Student: The target is the pyrroline-5-carboxylate reductase catalytic N-terminal domain-containing protein from the Fusarium solani species complex.

Target sequence: MTNTTPLTVALLGCGNLRTALAAGILNPINGDAVDVNHLIATVGSEASQRCVQDALSKHSSRLTVLLAQENVRAVQEADVVLLAFKPVKREEVFGALGFKEVLRGKLVISIMAGISIKELNRLALEGKDALKDPSPLQAVRAP

Starting minibinder: DEEEEEEDEEERLLRELIRALKRLIRFRRDYRGNTIINIVPKVDDDGDPSIDVSRSVVDDEDD

Here is the predicted structure of the unmutated complex.
Amino acid sequence: MTNTTPLTVALLGCGNLRTALAAGILNPINGDAVDVNHLIATVGSEASQRCVQDALSKHSSRLTVLLAQENVRAVQEADVVLLAFKPVKREEVFGALGFKEVLRGKLVISIMAGISIKELNRLALEGKDALKDPSPLQAVRAP
Amino acid sequence: DEEEEEEDEEERLLRELIRALKRLIRFRRDYRGNTIINIVPKVDDDGDPSIDVSRSVVDDEDD
């Protein structure tokens, strides 16, 4: 069971507080195989960019840190998109030109606090009905 | 002294989050395109920390 297909993950909103998350994504679980070949992290400032690059310097060959102005590029390059920016930024991020288009076909995983799956569907799928009822018809249900 | 217990709890939740994320990433090919997964920290009925996972699939095959 080898991971021969390259996998790129975009982590949108990797501020200084998210460096442990980024490191965890880049490190193998249980030491068997590296599941993620490259991580593209976006941050809000050049100061944060430098801080994240320094904190994760041992991963530098597999890490790219961009500014949030380049969120669309980060998503375009990625296979999986992690939404980790502050929830108040959600309209600004999803409203960026081209963002929803490049999000098509990606696996999107949100860890934004206080944002429901219904709200995520609204943000990602403007003008389309994700499901009339976002109940667990399409979700894995735990008892 | 109480702060140490809270830090251990946060570290445990972070590890659980990373584990869940990597499992989802590992098995990404099992999901249809335009799948949105929401991972929300919560407290279960016994008062213990847990993670609530919900999923939505958008059918993007209109022609």
């Amino acid at each position: 069971m080898t991971n021969t297909t390259p996998l790129t993950v975009a982590l949108l909103g990797c501020g200084n507080l998210r460096t442990a998350l980024a490191a965890g994504i880049l490190n193998p679980i249980n030491g068997d195989a590296v599941d993620v070949n490259h991580l593209i992290a976006t941050v809000g400032s050049e100061a944060s960019q430098r801080c994240v690059q320094d904190a994760l310097s041992k991963h530098s060959s597999r890490l790219t840190v961009l500014l949030a102005q380049e969120n669309v590029r980060a998503v375009q390059e990625a296979d999986v998109v992690l939404l980790a920016f502050k929830p108040v930024k959600r309209e600004e991020v999803f409203g960026a030109l081209g963002f929803k288009e490049v999000l098509r076909g990606k696996l999107v995983i949100s860890i934004m606090a206080g944002i429901s799956i219904k709200e995520l569907n609204r943000l990602a799928l403007e003008g389309k009905d994700a499901l009339k009822d976002p109940s667990p018809l399409q979700a894995v249900r735990a008892p | 002294d109480e702060e140490e217990e809270e830090e251990d709890e946060e570290e445990r939740l972070l590890r659980e989050l990373i584990r869940a994320l990597k499992r989802l990433i590992r098995f990404r090919r099992d999901y249809r395109g335009n799948t949105i997964i929401n991972i929300v920290p919560k407290v279960d009925d016994d008062g213990d920390p847990s993670i609530d996972v919900s999923r939505s699939v958008v059918d993007d095959e209109d022609d």

Tutor: Every structure and outcome here is a computed prediction, untested by experiment.

Student: The first step swaps L21D and N38Y into the binder. Its helix residue L21 touches target L82 and I109, while strand residue N38 hydrogen-bonds to the target's I115 backbone and touches I117 and L120. Is this stronger or weaker than the start, our reference?

Tutor: Weaker, the prediction says, with no reliable placement on the target. Burying a charge among hydrophobic residues is probably costly, and tyrosine may not fit where asparagine does.

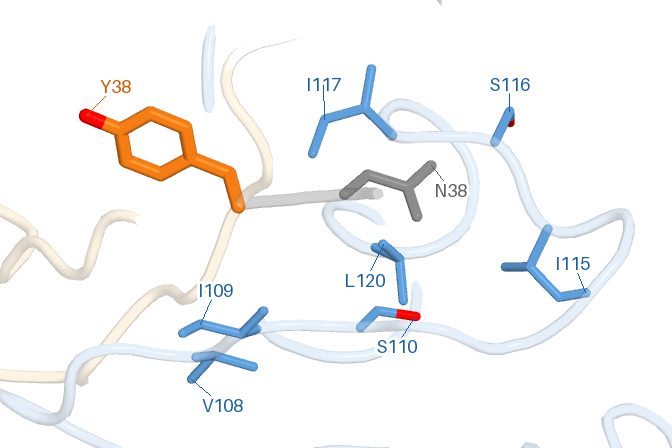
N38Y laid onto the earlier pose near target I115, I117 and L120, with the old side chain gray, the new one orange and target residues blue. In every panel, a dashed line is a polar contact in that particular model; the text follows the consensus of the predictions, so the two can differ.

Student: Next come T35Y and R55L. Binder T35 pairs its backbone with target V108 and touches L107; R55 has no lasting contact. Which way does binding move?

Tutor: Downward in the model, which finds no trustworthy pose. A large ring might disturb the strand pairing, though R55L could also be responsible.

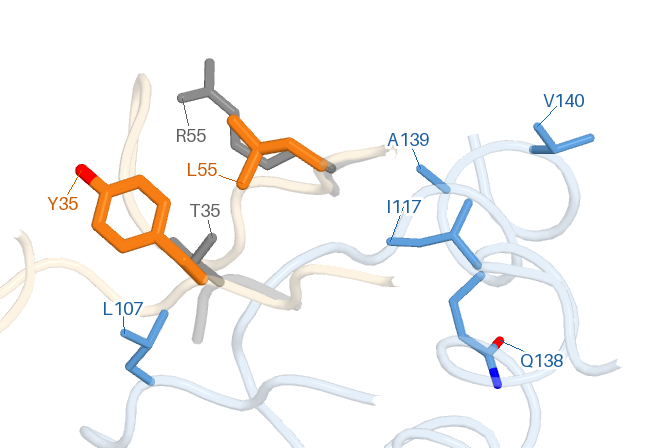
T35Y and R55L with target L107, I117 and Q138.

Student: Do L21W, R26K and I36S leave binding intact? Binder L21 meets target L82 and I109, R26 forms a salt bridge with target D35, and I36 rests on target V108, I117 and L120.

Tutor: No, predicted binding suffers and the pose is again uncertain. Tryptophan may be too large, and serine too small and polar to replace isoleucine.

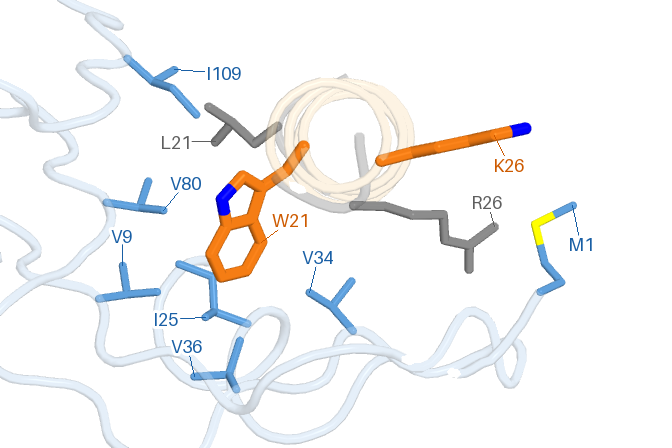
L21W and R26K with target I25, V34, V80 and I109.

Student: Take R29V, V57T and D60E. Binder R29 has no regular partner, V57 grazes target Q138, and D60 forms a salt bridge with target K128. Stronger or weaker?

Tutor: Weaker, as modelled. No dependable pose emerges, and the old contacts don't explain why.

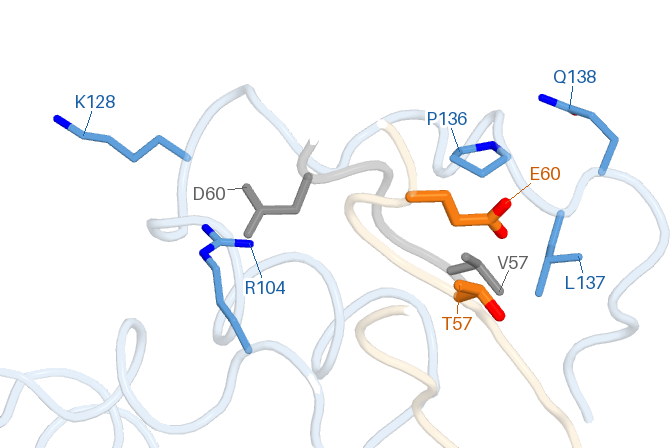
V57T and D60E with target R104, K128 and Q138.

Student: Now I51L and S54Q, in the binder's second strand. I51 makes no steady contact, and S54 just brushes target I117. What direction does binding take?

Tutor: Upward, by prediction, so this becomes the reference. Binder Q54 lies against target I117 and hydrogen-bonds to its backbone, while L51 stays unengaged. Glutamine's longer reach is the likely reason.

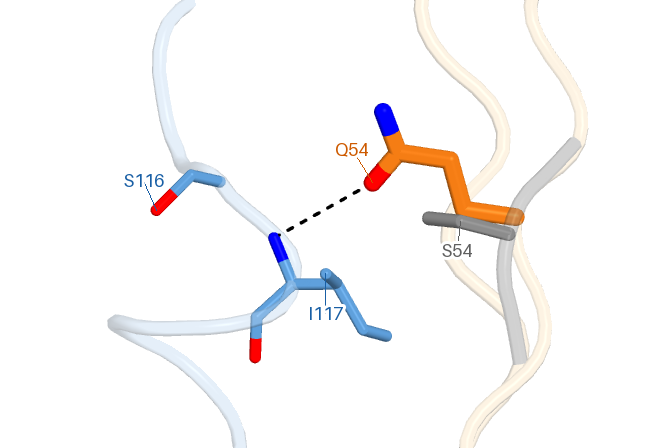
S54Q with target S116 and I117.

Student: Does binding survive I37V and V58I? Binder I37 pairs with the backbone of target V108 and S110 and touches I109; V58 touches target L125.

Tutor: Yes, computed binding is essentially untouched, and the reference stays. Both positions keep their contacts, suggesting that either branched side chain serves.

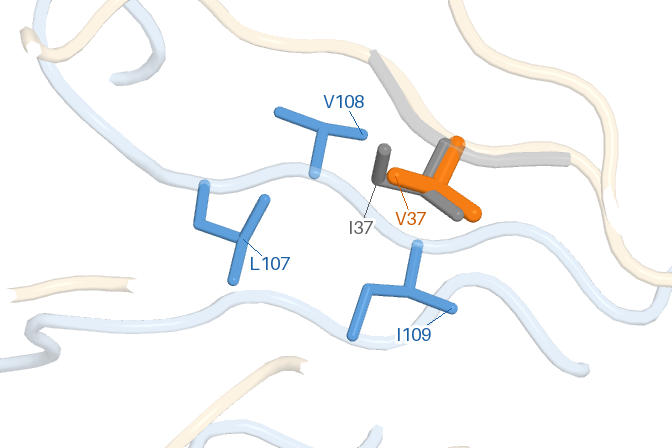
I37V with target L107, V108 and I109.

Student: What about K22Y and N34L? Binder K22 hydrogen-bonds to the backbone of target G24 and N27 and touches I25 and I29. Binder N34 bonds to the target's G105 backbone. Stronger or weaker?

Tutor: Neither; predicted binding is equivalent, so neither swap is kept. Binder Y22 bonds to the target's I25 backbone and contacts I25, P28 and V34, while L34 trades its hydrogen bond for contact with target L103. Gains may offset losses.

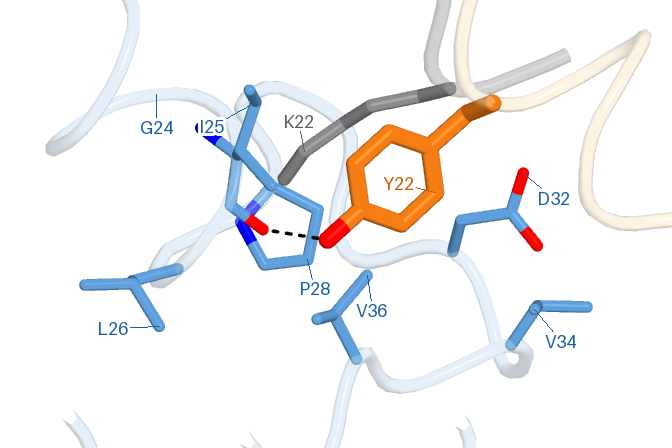
K22Y with target I25, P28 and V34.

Student: Next are L21I, S50V and D62Q. Binder L21 still sits on target L82 and I109, and the other two have no stable contacts. Up or down?

Tutor: Up, in the prediction, and all three carry forward. Binder I21 keeps those partners and adds target I25, while V50 and Q62 stay free. Considering aspartate and tryptophan earlier, this patch seems to suit a medium aliphatic side chain, though L21I isn't tested alone.

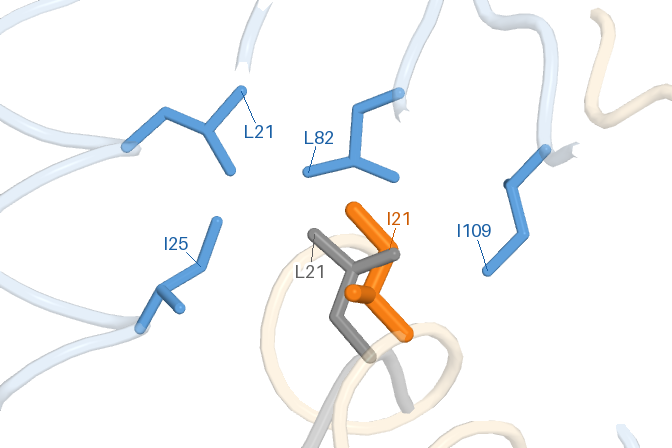
L21I with target L21, I25, L82 and I109.

Student: Do R29W, V53T and V57T preserve binding? Binder R29 now skims target N3 and T4, and neither valine has a steady partner.

Tutor: No, modelled binding falls sharply. Binder W29 presses on target L7 and D79, the pose shifts, and binder V58 loses target L125. The bulky ring may displace the binder, or the threonines, which gain no contacts, may unsettle its strand.

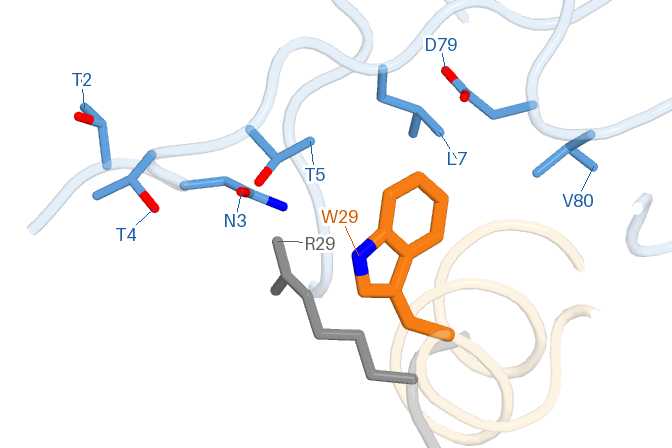
R29W with target N3, T4, L7 and D79.

Student: Consider N34Q, L51M and D60Y. Binder N34 bonds to the target's G105 backbone, while L51 and D60 have no consistent contact in this reference. Stronger or weaker?

Tutor: Stronger, as computed, giving a new reference. In a shifted pose, binder Q34 bonds to the backbone of target G105 and K106, Y60 also bonds to G105, and M51 remains free. Longer hydrogen-bond donors plausibly reach this target loop better.

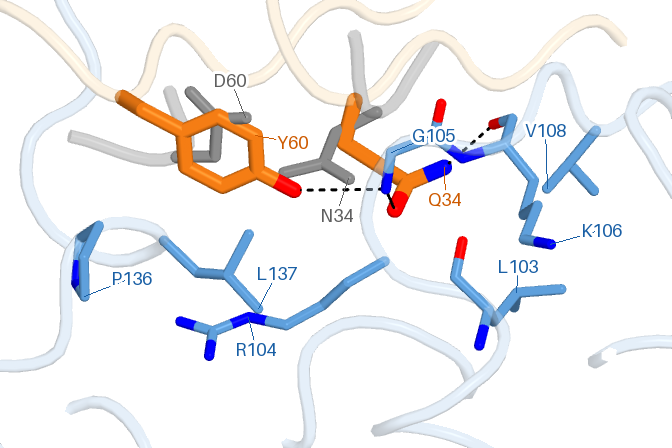
N34Q and D60Y with target R104, G105 and K106.

Student: Now K22H and I25N. Binder K22 bonds to the backbone of target G24, I25 and N27 and touches I25 and V34. Binder I25 nestles against target L7, V34 and V80. Which way does binding go?

Tutor: Downward, the model says. The pose moves, binder H22 retains only target V34, and N25 hardly reaches target T5 and L7. Histidine is probably too short for those backbone bonds, and asparagine too polar for the hydrophobic patch.

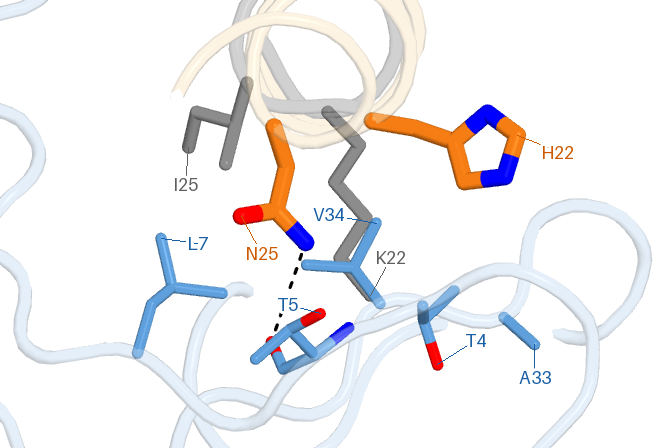
K22H and I25N, with the old binder laid onto the new pose, near target T5, L7 and V34.

Student: Is binding intact after I25F, R28I and N38F? Binder I25 occupies that same patch, R28 touches target L7, and N38 bonds to the target's I115 backbone and touches L120.

Tutor: No, it is predicted to be far weaker. Binder F25 adds target V9, V36 and I109, and I28 keeps target L7, but the pose shifts. Binder F38 lies on target S116 and I117 without the hydrogen bond. As with N38Y, a ring may be a poor substitute for the amide, and F25's extra contacts could reflect crowding.

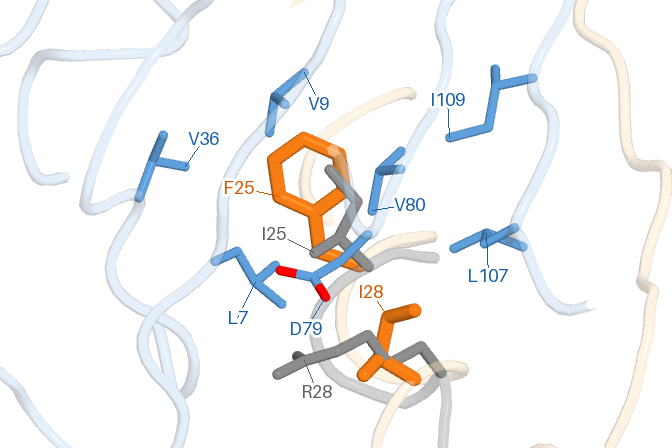
I25F and R28I with target L7, V9, V36, V80 and I109.

Student: Then R28H and T35V. Binder R28 leans on target L7; T35 touches target L107 and pairs with V108. Stronger or weaker?

Tutor: Stronger in the prediction, and both join the reference. Binder V35 keeps threonine's contacts. The pose adjusts, bringing binder H28 and I25 onto target L107, and R29 bonds to the target's T5 backbone. Valine, unlike tyrosine, preserves threonine's shape, and its methyl may suit L107 better than a hydroxyl. The swaps' contributions can't be separated.

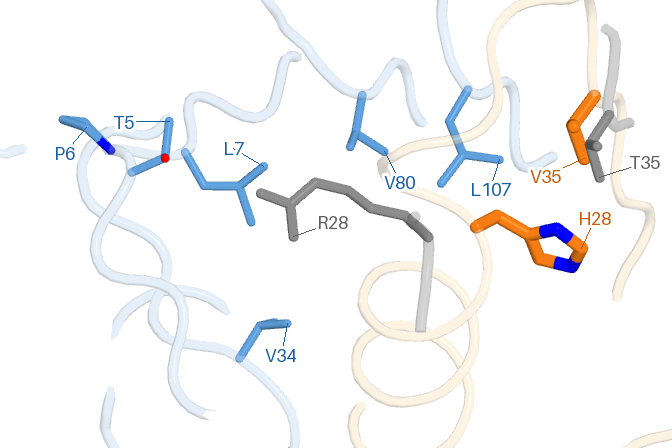
T35V and R28H with target L7, V80 and L107.

Student: What direction follows R29L and M51V? Binder R29 has that bond to target T5, and M51 lightly touches target R141.

Tutor: Predicted binding declines. Binder L29 contacts target L7 instead, and V51 has no steady partner. After valine and tryptophan, this again hints that hydrophobic residues suit binder position 29 poorly, although other swaps accompany each.

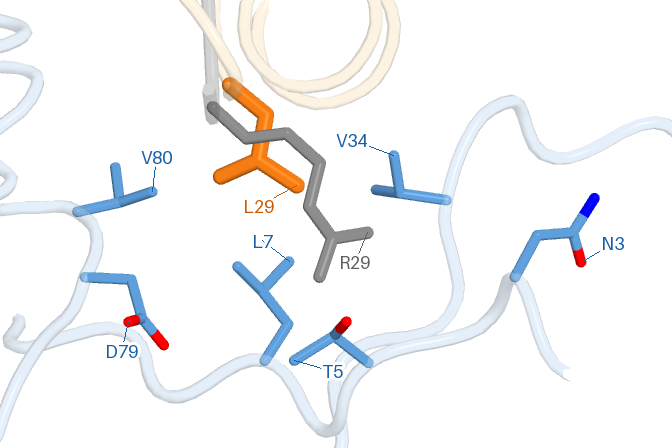
R29L with target N3, T5 and L7.

Student: Do I37V and V40Q leave binding intact? Binder I37 touches target L107 and I109 and pairs with V108 and S110; V40 has no regular contact.

Tutor: Yes, the prediction is about level, so the reference stands. Binder V37 keeps the pairing and target I109 but loses L107. Binder Q40 bonds to the backbone of target M112, G114 and I115, while Q54 loses its bond to target I117. These changes may cancel.

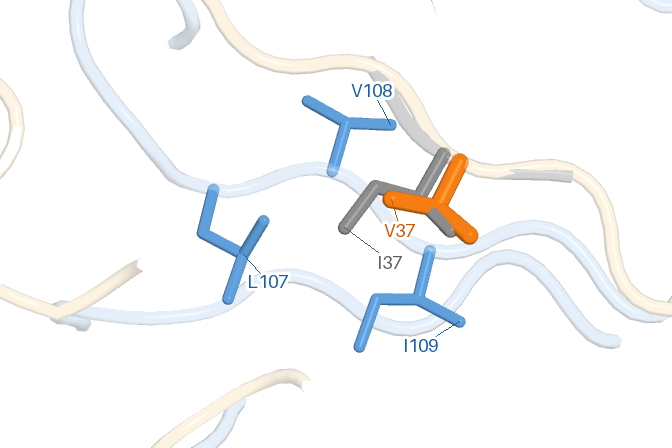
I37V with target L107, V108 and I109.

Student: Next, K22S and P49I. Binder K22 bonds to the backbone of target G24, I25 and N27, touches I25 and V34, and now forms a salt bridge with D32. Binder P49 is unengaged. Stronger or weaker?

Tutor: Weaker, as modelled. Binder S22 only grazes target A33 and V34, and I49 finds no partner. Reach probably matters: lysine and tyrosine get to the backbone at the end of the target's helix, whereas histidine and serine don't.

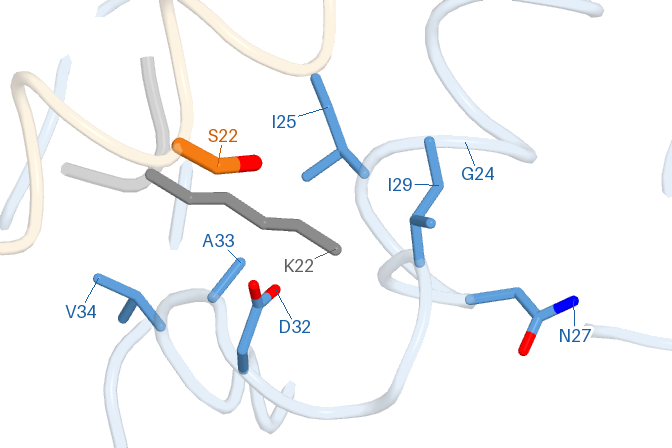
K22S with target G24, N27, D32 and V34.

Student: How does binding move with S56V and D63Q? Binder S56 touches target I117 and hydrogen-bonds to N121; D63 has no lasting contact.

Tutor: There is no clear predicted change, and the reference remains. Binder V56 rests against both target residues, and Q63 stays free. Packing seems able to replace that hydrogen bond.

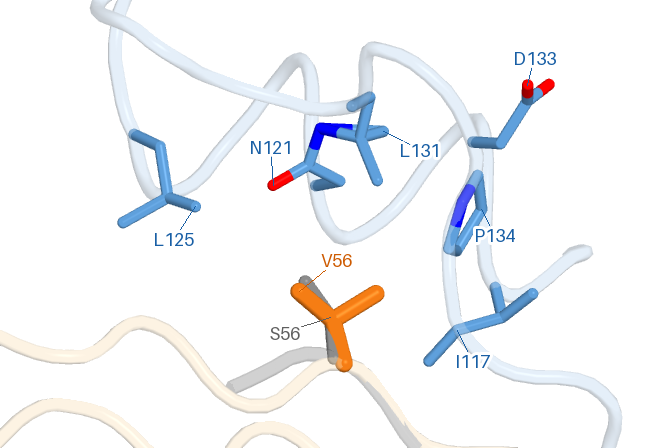
S56V with target I117, N121 and L125.

Student: Does binding hold with R29K and D44E? Binder R29 bonds to the target's T5 backbone, and D44 has no steady partner.

Tutor: Yes, it is computed to be much the same, and neither is adopted. Neither new residue holds a target contact, so the T5 bond looks dispensable. Staying polar or positive may matter more at binder position 29.

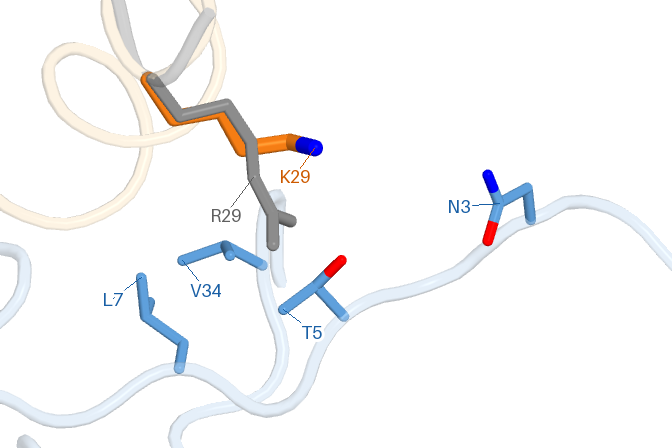
R29K with target N3, T5 and L7.

Student: And D30N with E61D, binder loop positions without stable contacts? Stronger or weaker?

Tutor: Neither, by prediction. Binder N30 just brushes target N3 and D61 stays free, so both probably lie too far out to matter much.

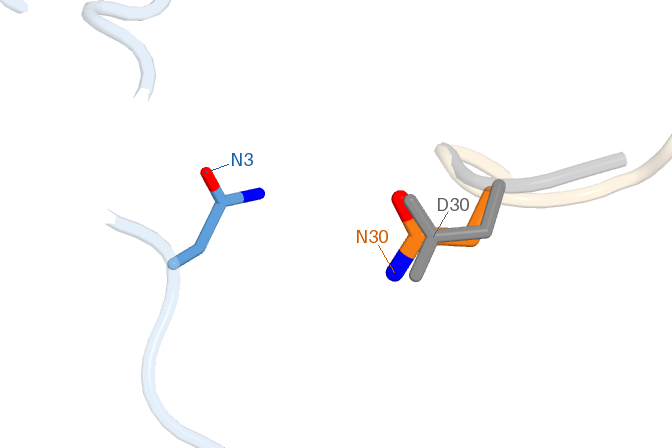
D30N with target N3.

Student: Which design comes out best overall?

Tutor: The reference reached with R28H and T35V. It also carries L21I, N34Q, S50V, I51M, S54Q, D60Y and D62Q. Its predicted binding is far better than the start's, with a confidently modelled interface.

Final sequence: DEEEEEEDEEERLLRELIRAIKRLIRFHRDYRGQVIINIVPKVDDDGDPVMDVQRSVVDYEQD

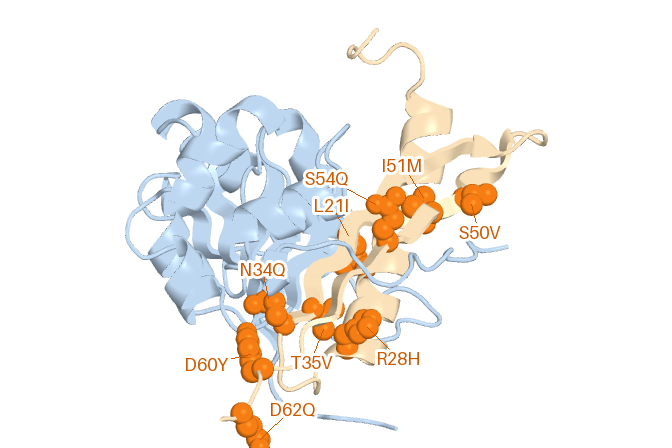
The final complex, with the target pale blue, the binder pale orange and side chains that differ from the start as orange spheres.

Student: So what does this target want from a binder?

Tutor: The predictions favor a strand that pairs with target V108 and S110, beside a helix covering the neighboring hydrophobic surface. In the strand, they favor branched aliphatic residues at binder positions 35, 36, 37 and 39, against target L107 to I109, I117 and L120. In the helix, they favor medium aliphatic residues at 21 and 25, facing target L82, L7 and V80, with H28 against target L107.

Around that core, they favor side chains that reach the target's backbone: binder K22 to G24 through N27, Q34 to G105 and K106, N38 to I115, and Q54 to I117. Binder position 56 accepts serine or valine, and 58 valine or isoleucine.

Since the swaps come in groups, the warnings are inferences. The predictions argue against bulky rings at binder positions 21, 25, 35 and 38, small polar or charged residues at 21, 25 and 36, short side chains at 22, and hydrophobic ones at 29.